# Mutational analysis of a nanobody against a Tc1-like transposase protein

The target is a Tc1-like transposase DDE domain-containing protein from Eumetazoa.

Target sequence: MEKLQNYIAEVSAIDFNRLHFFDASSVVVTSGNLSRGHSAVGKPAFEVQRYASNATYTVNLLHSVNGISHFNILRGPSNGLELLQFFEEALEQVDALENPVVKINDVIVMDNCGFHHGNDVEPNLRDMLHDERRAHLIYQPPYHPCFNTCKQCFHFMKTVLRRYTTYTEKYTELCISDALQMITAGHSRQFFKFCGYL

Starting nanobody, numbered sequentially along the chain: DVQLQESGGGLVQAGGSLRLSCAASGSVSSLLLMGWWRQAPGKEREFVARIMGDSAIKLADSVKGRFTISIDSAENTLALQMNRLKPEDTAVYYCFAIKYTSYWGQGTQVTVSS

None of these binders has been made or assayed; all structures and effects on binding are predictions.

## CDR2 at the end of the target helix

The first mutant, R50Y/Y100E, ranks far lower than the starting design, which serves as the initial reference. In CDR2, R50 lies against target A13 near the end of a helix, hydrogen-bonds to its backbone and forms a salt bridge with target D15. In CDR3, Y100 rests against target R126. Tyrosine at 50 cannot supply the salt bridge, a plausible cause of the decline, but the mutant cannot be placed reliably on the target and the two mutations are not separated.

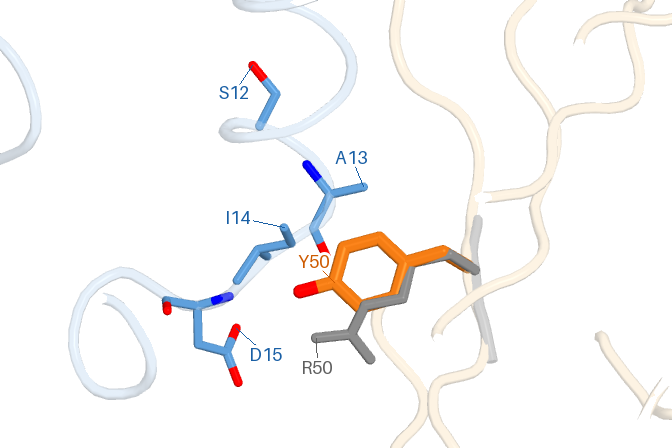
R50Y overlaid on the reference pose near target S12, A13, I14 and D15, with the old side chain in gray, the new in orange and the target in blue. The close-ups each come from a single predicted structure, whose polar contacts are dashed; the discussion ignores those that don't recur across predictions.

L33I/R50K also ranks far lower. Both original residues contact target A13, L33 doing so from CDR1, and no dependable model shows where their replacements lie. Because lysine keeps the positive charge, the result may reflect a need for arginine's reach and hydrogen-bonding geometry, although the β-branched isoleucine could equally be responsible.

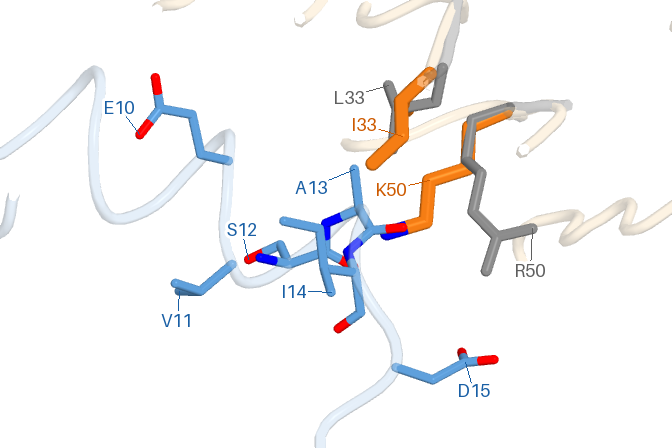
L33I/R50K overlaid on the reference pose, beside target residues E10 to D15.

## The loop margins and the helix face

L31Y/S55G ranks higher and becomes the reference. CDR1 position 31 only grazes target H136 with either side chain, and CDR2 position 55 makes no persistent contact before or after. Elsewhere, binder F96 shifts from target A13 to A9 and E10. These contacts do not clearly explain the gain.

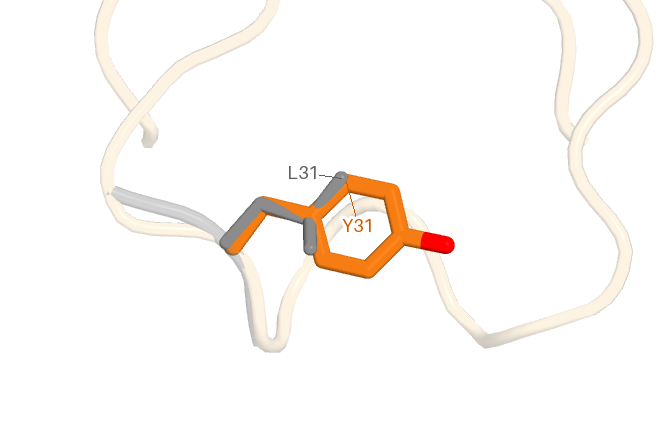
L31Y, with no target residue near enough to be drawn.

I98V ranks about level with the reference and is not retained. In CDR3, valine lies against target E10 as isoleucine does, so the extra carbon appears dispensable. Two framework contacts lapse without evident cost, those of W37 with target S12 and F47 with target A13.

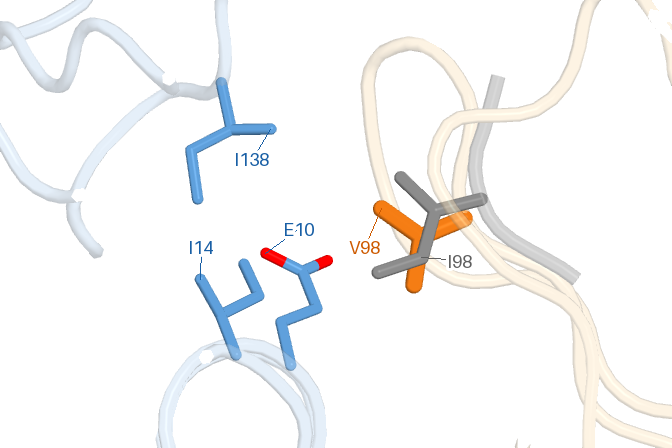
I98V beside target E10, I14 and I138.

F96M likewise leaves the ranking essentially unchanged, and the reference stands. The phenylalanine, also in CDR3, covers target A9 and E10, whereas methionine has no lasting partner. Binder W37 moves from target S12 to A13, which binder F47 no longer touches. Packing along this helix face seems able to rearrange with little penalty.

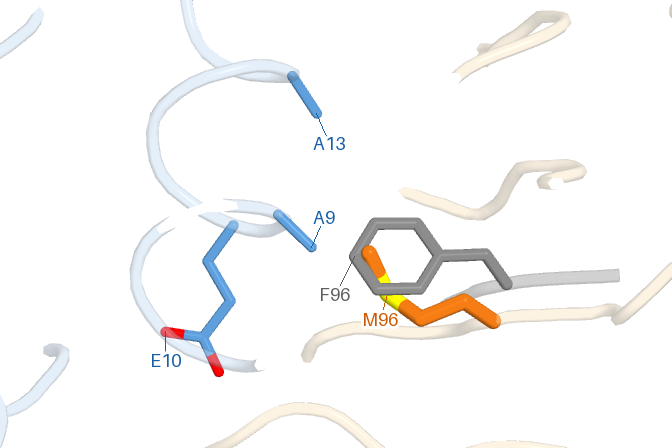
F96M beside target A9, E10 and A13.

D54E/S102H is predicted to destabilize the complex severely. In the reference, D54 of CDR2 hydrogen-bonds to target N105, while S102 of CDR3 sits against target E10 and bonds to it through both backbone and side chain. The mutant's binding mode is uncertain. Both replacements are larger and could disturb closely spaced hydrogen bonds, but neither can be singled out.

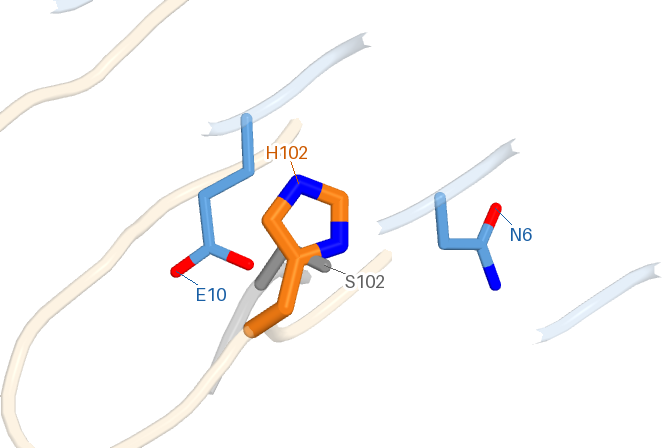
The S102H mutation beside target N6 and E10.

## CDR1 and CDR2 against the target's strands and loops

L32W/L33N is expected to be a much weaker binder. L32 nestles among target I14, V107 and H136 and makes a backbone hydrogen bond to H136, while L33 covers target A13. The mutant yields no trustworthy arrangement. Tryptophan may be too large for the first site, and asparagine too polar for the second.

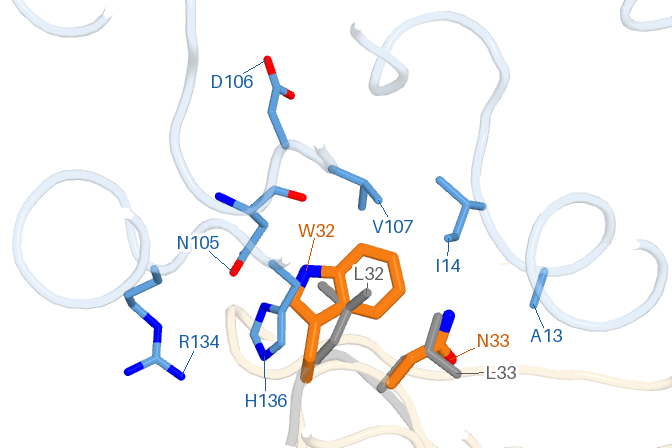
L32W/L33N overlaid on the reference pose, with target residues including A13, I14, V107 and H136.

M52E/D54L ranks far worse than the reference. These CDR2 mutations remove the methionine that lies along target R18 and the aspartate that hydrogen-bonds to target N105. Glutamate could in principle pair with that arginine, but no reliable complex emerges. The loss of nonpolar packing at 52, of a polar group at 54, or of both may account for this.

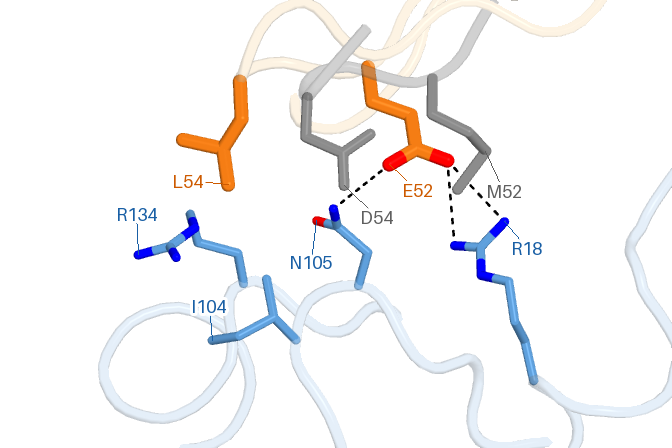
M52E/D54L beside target R18, I104, N105 and R134.

G53D/D54S is predicted to weaken binding greatly. Binder G53 only skims target R134, and D54 bonds to target N105; the new contacts cannot be assigned with confidence. The loop keeps its net charge as the aspartate moves back by one position, which suggests that placement or loop shape matters more than charge alone.

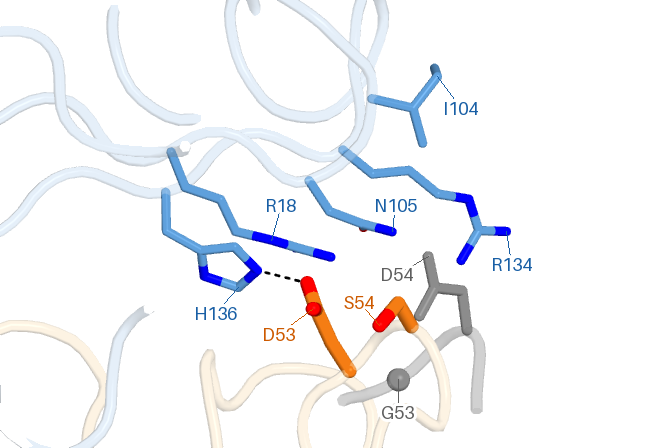
G53D/D54S beside target R18, I104, N105, R134 and H136.

With S30D/G53N the ranking stays about the same, so neither mutation is carried forward here. CDR1 position 30 remains at the fringe of target H136. N53 gains a hydrogen bond to target N105 in place of glycine's faint contact with target R134, while binder F47 loses target A13. Position 53 can thus accept a side chain, although the added bond brings no net benefit in this pair.

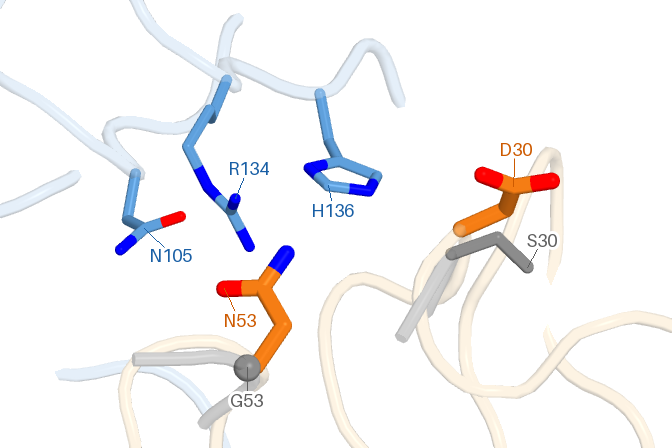
S30D/G53N beside target N105, R134 and H136.

The single mutant L32V ranks lower. Valine still touches target H136 but loses the backbone hydrogen bond to it, along with leucine's contacts to target I14 and V107. The shorter side chain presumably cannot span this largely hydrophobic site between helix and strands.

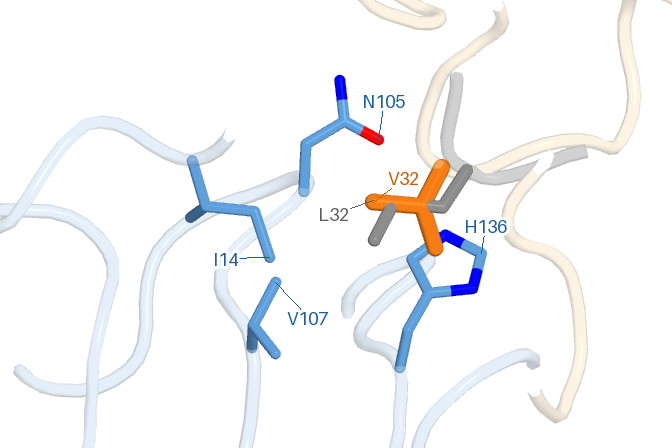
L32V beside target I14, N105, V107 and H136.

G53E is predicted to destabilize the complex strongly. Where glycine scarcely reaches the target, glutamate forms a salt bridge with target R18 and both lies against and hydrogen-bonds to target N105. However, binder L32 loses its backbone bond to target H136, and binder F47 loses target A13. Accommodating the long, charged side chain may displace the nanobody, so that attractive local contacts come at a greater cost elsewhere.

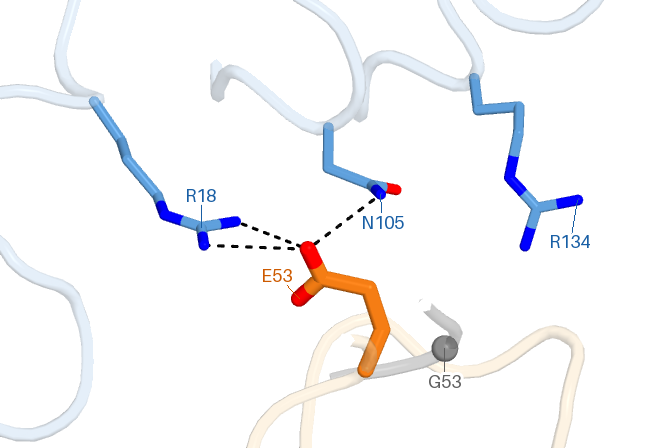
G53E beside target R18, N105 and R134.

## The rim from target R126 to N105

Y100D ranks higher and joins L31Y/S55G in a new reference. The tyrosine's packing against target R126 gives way to glancing contacts with target R126, L137 and I138. In CDR1, S30 gains a backbone hydrogen bond to target H136, and L32 now also meets target N105. A smaller residue may let CDR1 settle more closely. Its negative charge may also suit the nearby arginine, although no salt bridge is modelled.

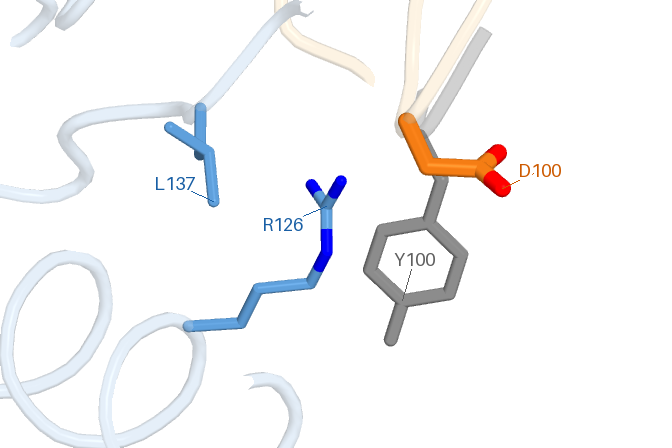
Y100D beside target R126 and L137.

On this background, S30D/G53S is predicted to strengthen binding, and both mutations enter the reference. D30 gives up the backbone bond to target H136 and only brushes target H130, R134 and H136, while binder K99 gains a backbone bond to that same H136. Unlike glycine, S53 hydrogen-bonds to target N105, and the bond from binder D54 to this asparagine becomes a backbone one. A small, neutral side chain plausibly suits this network. Serine cannot take sole credit, however, because the earlier S30D/G53N mutant also lacks Y100D.

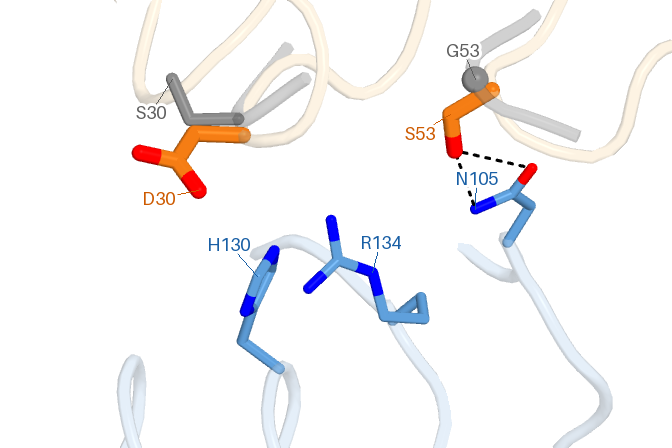
S30D/G53S beside target N105, H130 and R134.

S29D/M52F ranks worse and is set aside. In CDR1, the backbone hydrogen bond from S29 to target R134 dwindles to a marginal contact. F52 keeps methionine's contact with target R18 but not that with target N105. Binder S53 loses its bond to target N105, and binder D54 loses its salt bridge with target R18 while reverting to a side-chain bond with N105. The rigid ring may distort CDR2, though the loss at position 29 could also contribute.

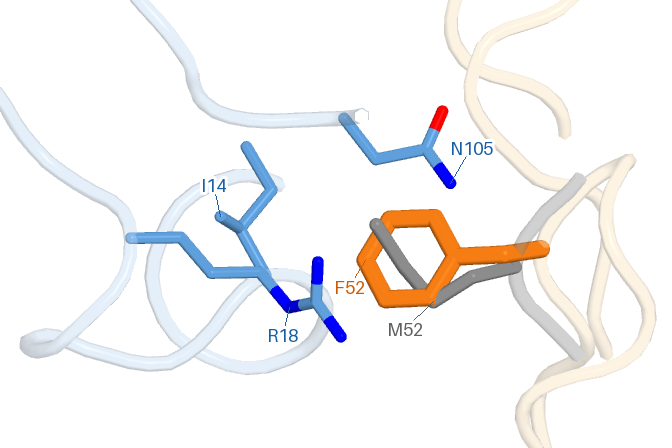
The M52F mutation beside target I14, R18 and N105.

## The interface as a whole

The best design is S30D/L31Y/G53S/S55G/Y100D, which ranks far higher than the starting nanobody and has a confidently predicted interface.

Its sequence is: DVQLQESGGGLVQAGGSLRLSCAASGSVSDYLLMGWWRQAPGKEREFVARIMSDGAIKLADSVKGRFTISIDSAENTLALQMNRLKPEDTAVYYCFAIKDTSYWGQGTQVTVSS

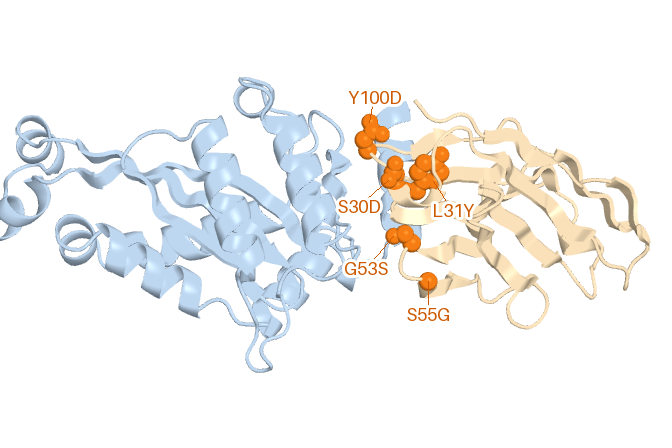
The final complex, with the target in pale blue, the binder in pale orange and the side chains that differ from the start as orange spheres.

The predictions favor a binder that engages both the target helix around A9 to I14 and the surface formed by target N105, V107 and H136. Leucine at binder position 32 joins these regions and is preferred to the shorter valine. Backbone hydrogen bonds from binder S29, L32 and K99 hold target R134 and H136. Paired mutations lend less direct support to keeping arginine at 50 for target A13 and D15, leucine at 33 for target A13, and a small hydrogen-bonding serine at 102 for target E10.

Opposite target R18 and N105, the favored CDR2 combines a flexible methionine at 52, a small polar serine at 53 and aspartate at 54. Aspartate is preferred to tyrosine at 100, while positions 96 and 98 tolerate the hydrophobic replacements examined. The predictions argue against acidic residues at 53, against resizing L32, and against gaining a local contact at the expense of that leucine's backbone bond to target H136.